# Edits to a minibinder against a gammaproteobacterial STAS domain-containing protein

The target was a STAS domain-containing protein from Gammaproteobacteria.

Target sequence: MSPSSNGLSGLGVSLIRVSDNQLAISGDMLFASATRLRSEGQKLIPGMADRISVDLSQVGRVGSVGISVLMCWLRMAQVLGKTLVFVNAPDDMLDVSRVSSLDTVIPFSS

Starting binder sequence: SEIKKMFEQRIELAEKYKDKLSEKDYKAVIKFIKEEMEKDLDESAKLVVIEGIKDRIEILAERNN

Predicted complex (target, then binder):
């Protein structure tokens, strides 16, 4: 099965299924892209492995709406009995998460 | 507005789950809701935030249960 994540074309963000257990985000996680980014992850996660990592190393700017997208995916994984972890988050994303007290909810890993 | 009512429903949801949340988590959720209600975001972005708030409450409530 080929990786695919094309519902985001023209929005300055990309979500790619790298493998059965790895997603990658690149670009800005701002309000304009957040709705589609959420939907694209919701389409991919159910068919993926029980343990999924989301590589955030290529994320640019992020707002609270972007962090809300990660929350949505985390809840879906929890309901499905899957483990979702977020790796290589840039410092700016960690800062936004801390301001909203979401750093204790979202399992960020280095 | 419809969006403001949806945020207010999230306040009510946090209150419903108050006994399953730490005081710190409850206060953080309420503060976040009030701040996000006042942001100048388009409505589709706010719907994402509104669902994220529900998800946050449910994740936290399940962890404490």
């Amino acid at each position: 099965m080929s990786p695919s994540s094309n519902g985001l074309s023209g929005l300055g963000v990309s979500l790619i299924r790298v493998s059965d257990n790895q997603l990658a985000i690149s670009g800005d996680m701002l309000f304009a892209s957040a709705t589609r980014l959420r939907s694209e992850g919701q389409k991919l996660i159910p068919g993926m492995a029980d343990r999924i990592s989301v590589d955030l190393s290529q994320v640019g700017r992020v707002g609270s709406v972007g962090i809300s997208v990660l929350m949505c995916w985390l809840r879906m994984a929890q309901v499905l009995g899957k483990t979702l972890v977020f790796v290589n988050a840039p410092d700016d994303m960690l800062d936004v998460s801390r301001v909203s007290s979401l750093d204790t909810v979202i399992p960020f890993s280095s | 507005s419809e969006i403001k009512k949806m945020f207010e429903q999230r306040i009510e949801l946090a209150e419903k789950y108050k006994d399953k949340l730490s005081e710190k988590d409850y206060k953080a959720v309420i503060k976040f809701i009030k701040e996000e209600m006042e942001k100048d975001l388009d409505e589709s972005a706010k719907l994402v935030v509104i669902e994220g708030i529900k998800d946050r409450i449910e994740i936290l409530a399940e962890r404490n249960n």

All structures and outcomes described here are a model's predictions and have not been verified by measurement.

## Proline in place of Gly52

The binder's Gly52, in helix 3, grazed the target's Ser68 and Met71. With proline there, the mutant was predicted to fall far short of the starting sequence, which remained the working design.

Pro52 packed against target Met71 and Cys72, and binder Glu51 and Asp55 gained salt bridges to target Arg38 and Arg75, respectively. However, Asp55 and binder Glu58 lost packing. Proline lacks a backbone amide hydrogen and may have distorted the helix.

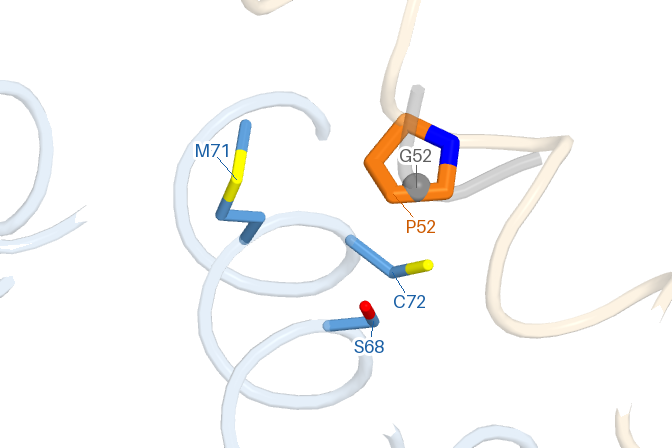
Proline in place of Gly52 beside Ser68, Met71 and Cys72, with the old residue gray, the new one orange and target residues blue. These views use one predicted model apiece and draw its polar contacts as dashes; the description keeps to bonds found in a majority of the models.

## Leucine in place of Phe32, arginine in place of Ile59, isoleucine in place of Leu60

Binder Phe32, in helix 2, rested on target Ser100. In helix 3, Ile59 packed against target Leu74 and Arg75, and Leu60 against Val105. The mutant was expected to bind far less strongly and was dropped.

It could not be placed reliably on the target. Arg59 may have brought positive charge too near Arg75, although no edit was tested alone.

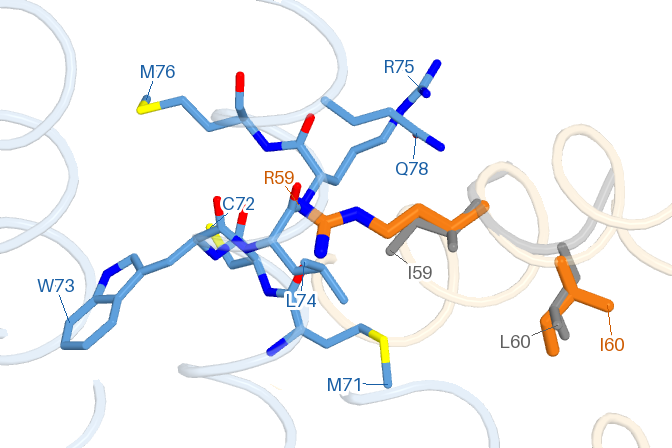
Arginine in place of Ile59 and isoleucine in place of Leu60, overlaid on the earlier pose near target Leu74 and Arg75.

## Valine in place of Arg56, aspartate in place of Glu58

In binder helix 3, Arg56 packed against target Met71 and Leu102 and hydrogen-bonded to the backbone of Ser100 and Ser101. Glu58 lay against target Arg75, forming a salt bridge. As modelled, these edits left the binder holding the target less tightly, and neither was kept.

Both new residues retained the packing but lost the polar bonds, presumably outweighing new contacts from binder Lys31 and Phe32. Aspartate may have been too short for the salt bridge.

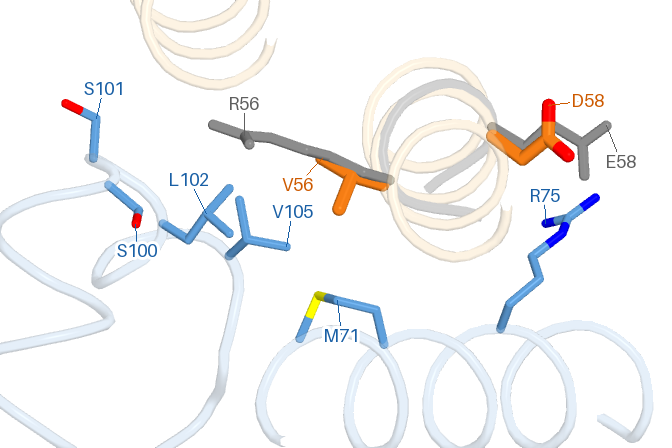
Valine in place of Arg56 and aspartate in place of Glu58, with target Met71, Arg75 and Leu102.

## Alanine in place of Asp42, leucine in place of Glu58

Asp42, in a binder loop, brushed target Phe31, while Glu58 paired with target Arg75. The prediction for this mutant: a much worse binder, which was discarded.

No dependable pose emerged. Leucine cannot form a salt bridge, a plausible cost, but its effect was not separated from that of Ala42.

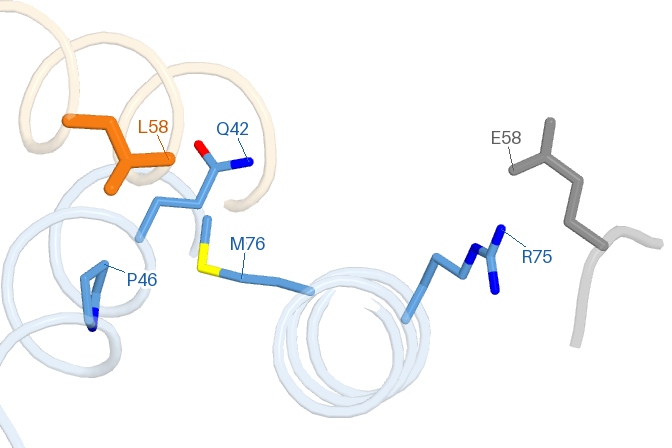
Leucine in place of Glu58, overlaid on the earlier pose near target Arg75 and Met76.

## Isoleucine in place of Ala28, lysine in place of Glu62

Binder Ala28, in helix 2, lightly touched target Ser101, and Glu62, in helix 3, lay against target Gln78. In the model, the pair appeared highly detrimental to binding and was set aside.

The binding position became uncertain. Reversing a charge near target Arg75 may have caused repulsion, or β-branched isoleucine may have fitted helix 2 poorly.

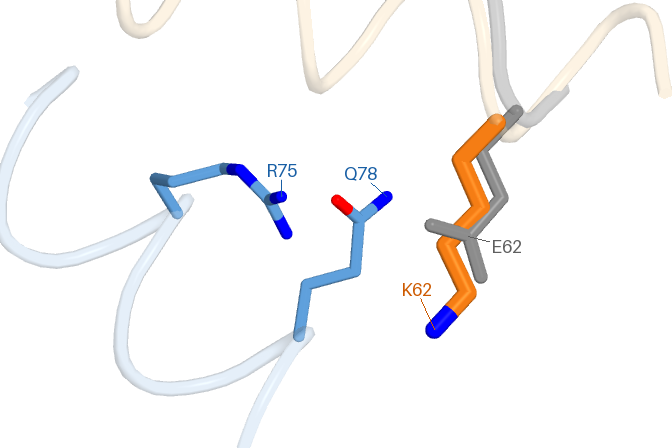
Lysine in place of Glu62, with target Arg75 and Gln78.

## Arginine in place of Ala28, phenylalanine in place of Arg63

Binder Ala28 grazed target Ser101. Arg63, late in helix 3, packed against target Val105 and hydrogen-bonded to its backbone. Judged against the working design, the mutant's predicted hold was far looser, and it was abandoned.

Arg28 packed and hydrogen-bonded with Ser101, and binder Ile59 reached Val105, but Phe63 made no lasting contact. Losing the bond to the Val105 backbone may have cost more than these gains supplied.

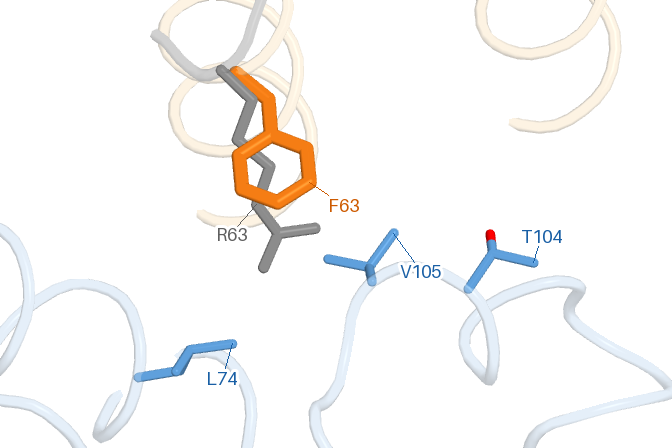
Phenylalanine in place of Arg63, with target Leu74, Thr104 and Val105.

## Proline in place of Asp42

Asp42, in the loop before binder helix 3, made only glancing contact with target Phe31. The proline mutant was predicted to outperform the working design and replaced it.

Pro42 packed against Phe31, although binder Arg63 lost its packing on target Val105. Proline's nonpolar ring likely suited the aromatic surface better than a carboxylate did, and may have stiffened the loop.

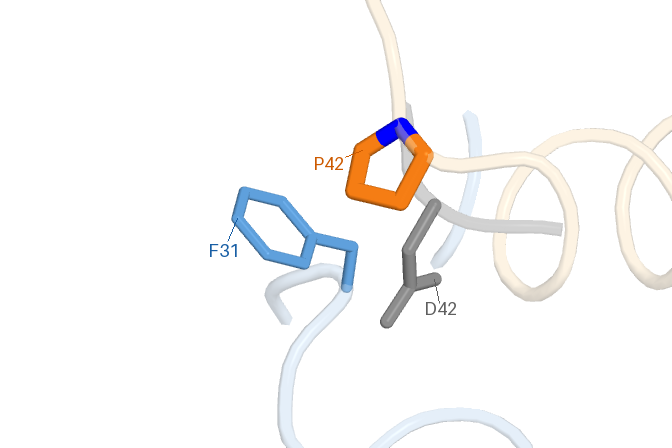
Proline in place of Asp42, with target Phe31.

## Leucine in place of Ala28, isoleucine in place of Val49, glutamine in place of Arg63

Binder Ala28 brushed target Ser101. In helix 3, Val49 packed against target Val65, and Arg63 bonded to the Val105 backbone. This mutant was computed to bind much more weakly and was not retained.

Its pose was unresolved. Crowding at Val65 or insufficient reach from Gln63 were both possible causes.

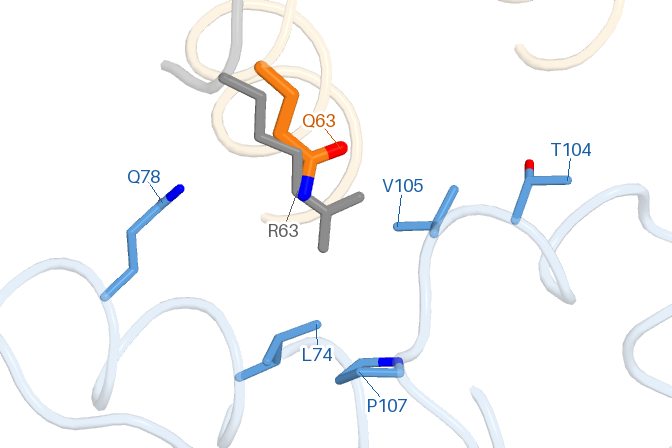
Glutamine in place of Arg63, overlaid on the earlier pose near target Thr104 and Val105.

## Leucine in place of Ala28, aspartate in place of Ser44, tyrosine in place of Glu62

Binder Ala28 and Ser44 (helix 3) skimmed target Ser101 and Thr35, respectively, and Glu62 rested on Gln78. The edits were expected to leave the target less tightly bound and were dropped.

Leu28 packed against Ser101 and binder Ile59 against target Val105, while Asp44 remained peripheral. Tyr62 only grazed target Arg75 and Gln78, so lost packing or negative charge there may have been responsible.

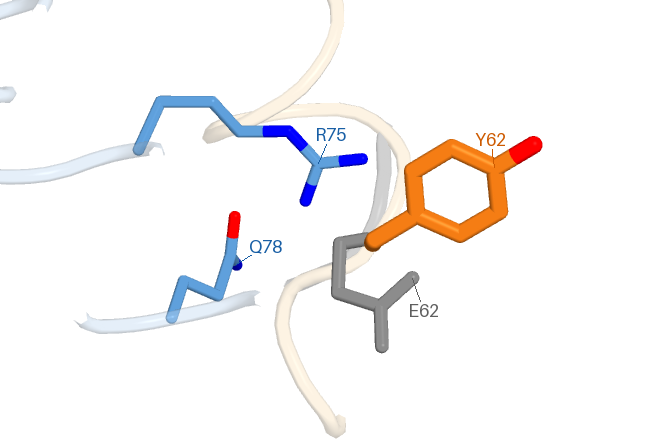
Tyrosine in place of Glu62, with target Arg75 and Gln78.

## Valine in place of Leu47, lysine in place of Glu51, leucine in place of Ile59

In binder helix 3, Leu47 and Glu51 lightly touched target Arg38, and Ile59 packed against Leu74 and Arg75. The computed result: a far worse binder, leaving the working design unchanged.

No reliable complex was obtained. Lys51 may have been repelled by Arg38, though the other edits could also have contributed.

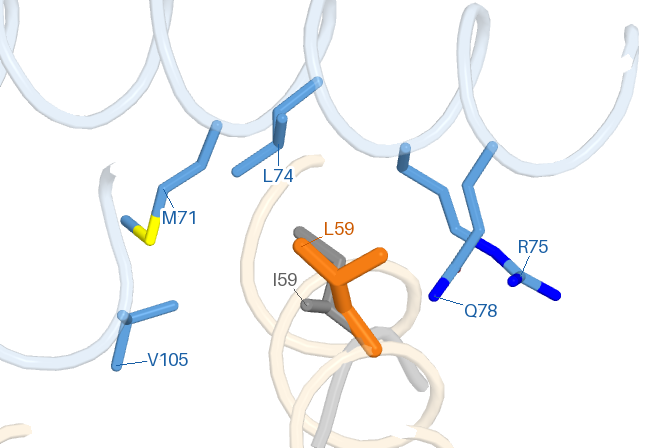
Leucine in place of Ile59, overlaid on the earlier pose near target Leu74 and Arg75.

## Lysine in place of Arg56, serine in place of Arg63

Binder Arg56 packed against target Met71 and Leu102 and bonded to the backbone of Ser100 and Ser101. Arg63 bonded to that of Val105. The edits appeared very harmful to predicted binding and were discarded.

The model found no convincing pose. Serine was probably too short to reach Val105, and lysine may have reproduced neither the packing nor the bonding of Arg56.

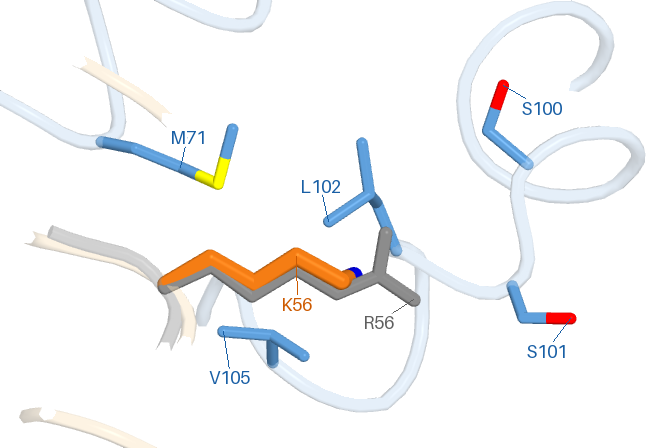
Lysine in place of Arg56, overlaid on the earlier pose near target Met71, Ser100, Ser101 and Leu102.

## Phenylalanine in place of Asp55, tryptophan in place of Ile59

In binder helix 3, Asp55 lay against target Met71, Cys72 and Arg75, and Ile59 against Leu74 and Arg75. The mutant's modelled hold was looser than the working design's, and it was not adopted.

Phe55 packed against target Met71, Leu74, Arg75 and Val105, while Trp59 packed only against Val105. Despite gains elsewhere, binder Glu58 lost its packing and salt bridge with Arg75, and binder Arg56 left Met71. The bulky rings may have displaced their neighbours.

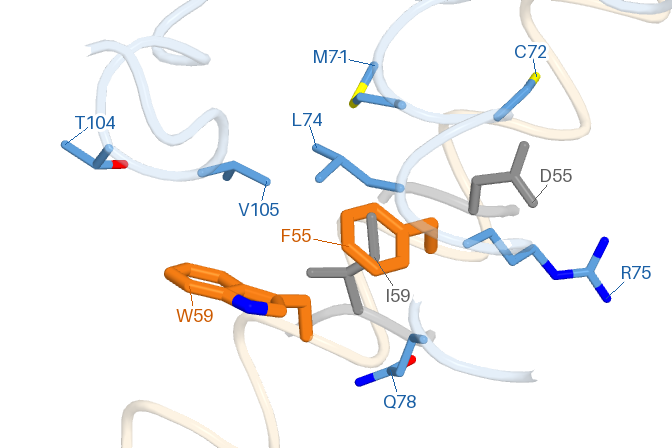
Phenylalanine in place of Asp55 and tryptophan in place of Ile59, with target Met71, Leu74, Arg75 and Val105.

## Tyrosine in place of Glu36, valine in place of Ala45, alanine in place of Leu60

Binder Glu36, in helix 2, hydrogen-bonded to target Ser64. In helix 3, Ala45 packed against target Phe31, and Leu60 against Val105. The mutant was predicted to underperform the working design by a wide margin and was set aside.

Its placement was uncertain. A lost hydrogen bond, crowding at Phe31 or reduced packing at Val105 could each have contributed.

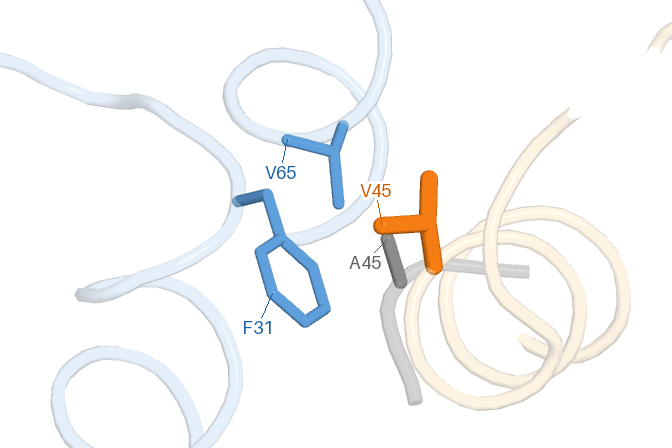
Valine in place of Ala45, with target Phe31 and Val65.

## Lysine in place of Ile11, serine in place of Asp55

Binder Ile11, in helix 1, had no persistent target contact, whereas Asp55 packed against target Met71, Cys72 and Arg75. The mutant was predicted to bind more strongly and became the working design.

Lys11 also stayed clear of the target, and Ser55 kept only the Met71 and Arg75 contacts, so the contacts did not explain the gain. A small neutral residue may be easier to bury beside Met71, but neither edit was isolated.

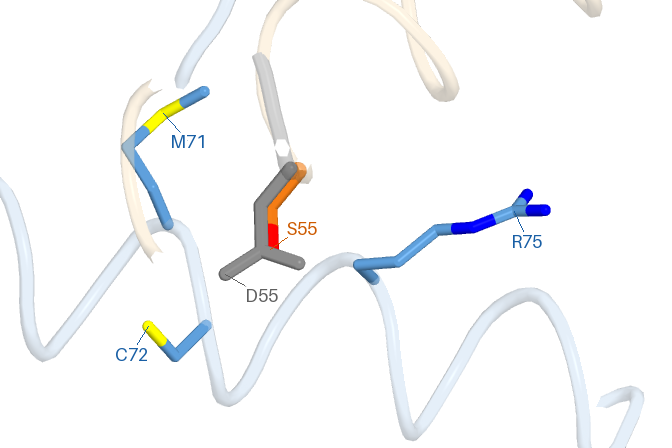
Serine in place of Asp55, with target Met71, Cys72 and Arg75.

## Leucine in place of Ala28, methionine in place of Leu41, leucine in place of Arg56

Binder Ala28 grazed target Ser101, and loop residue Leu41 packed against Phe31. Arg56 contacted target Met71 and Leu102 and bonded to the Ser100 and Ser101 backbone. As modelled, these edits tightened binding, and all were carried into the working design.

Leu28 packed against Ser101, and Met41 stayed on Phe31. Leu56 gave up the hydrogen bonds but packed against Met71, Leu102 and Val105, while binder Phe32 gained Met71 and Leu102. Fuller nonpolar packing plausibly compensated, with leucine reaching further than valine had. No edit could be credited alone, and Leu28 had also appeared in mutants predicted to be weaker.

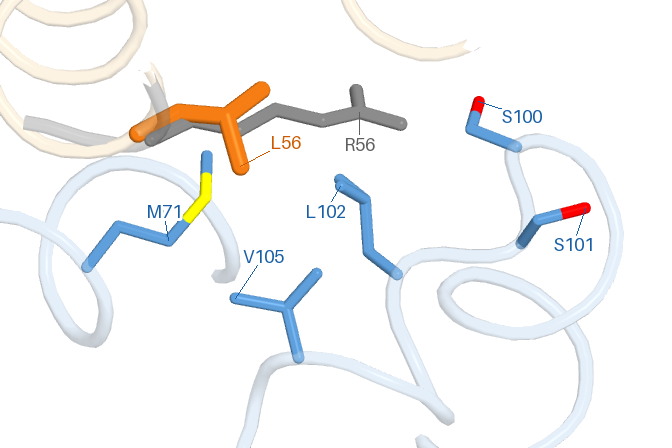
Leucine in place of Arg56, with target Met71, Leu102 and Val105.

## Arginine in place of Met41, threonine in place of Val49, valine in place of Leu56

Binder Met41 packed against target Phe31, Val49 against Val65, and Leu56 against Met71, Leu102 and Val105. The prediction: a much poorer binder, which was dropped.

The binder adopted a different pose. Arg41 sat near the like-charged target Arg75, Thr49 packed and hydrogen-bonded with that arginine, and Val56 met target Met76 and Val79. Weakening several nonpolar contacts together probably destabilized the original arrangement.

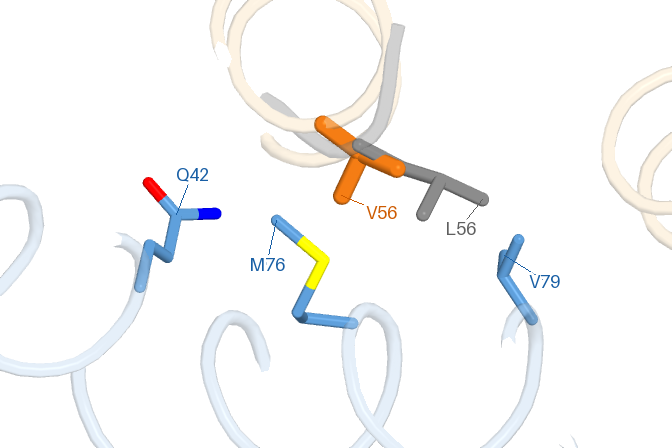
Valine in place of Leu56 near target Met76 and Val79, with the previous binder overlaid on the new pose.

## Glutamine in place of Glu35

Binder Glu35, in helix 2, hydrogen-bonded to target Ser100. Glutamine appeared largely inconsequential for predicted binding, and the working design stood.

Gln35 kept the hydrogen bond, suggesting that this contact did not require a charge.

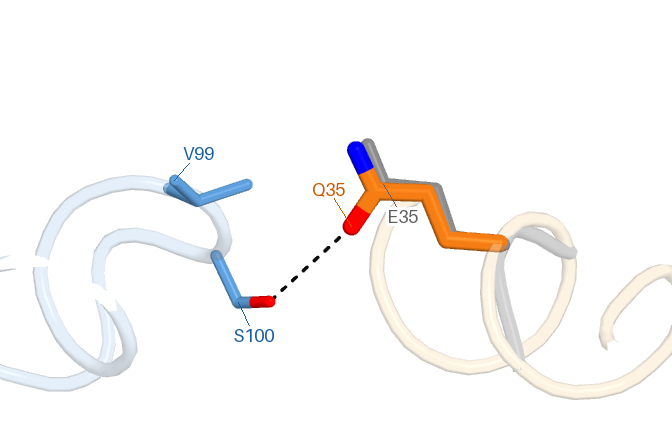
Glutamine in place of Glu35, with target Val99 and Ser100.

## The final design and what the predictions favor

The best design carried Lys11, Leu28, Met41, Pro42, Ser55 and Leu56. It was predicted to bind far better than the starting sequence, with a confidently modelled interface.

Final binder sequence: SEIKKMFEQRKELAEKYKDKLSEKDYKLVIKFIKEEMEKDMPESAKLVVIEGIKSLIEILAERNN

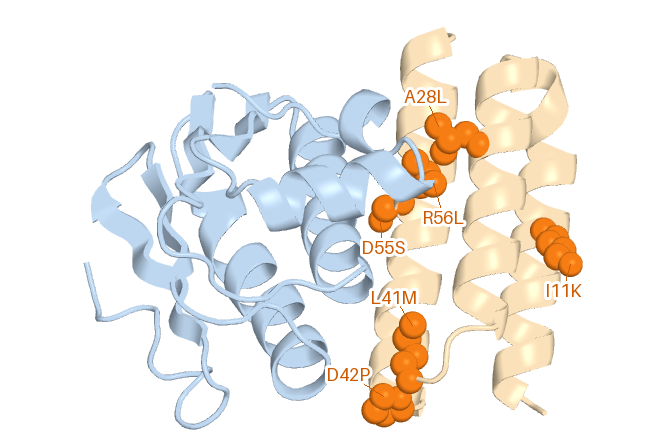
The final complex, with the target pale blue, the binder pale orange and side chains that differ from the start as orange spheres.

The predictions favored nonpolar side chains over two target surfaces. Binder Met41, Pro42 and the small Ala45 covered target Phe31, with Val48 and Val49 on nearby Val65. Binder Phe32, Leu56, Ile59 and Leu60 covered the patch formed by target Met71, Leu74, Leu102 and Val105. Beside them, binder Leu28 met target Ser101, and a small neutral residue suited binder position 55.

Polar contacts completed the interface. The favored designs kept binder Glu58 paired with target Arg75, Glu62 against Gln78, and Arg63 bonded to the Val105 backbone. Binder Glu36 and Lys39 hydrogen-bonded to target Ser64, and either glutamate or glutamine at binder position 35 served target Ser100.

The predictions disfavored proline at binder position 52, within helix 3. More tentatively, because those edits came in combination, they argued against positive charge near target Arg38 or Arg75, large rings at binder positions 55 and 59, valine at 56, and replacing Glu58, Glu62 or Arg63.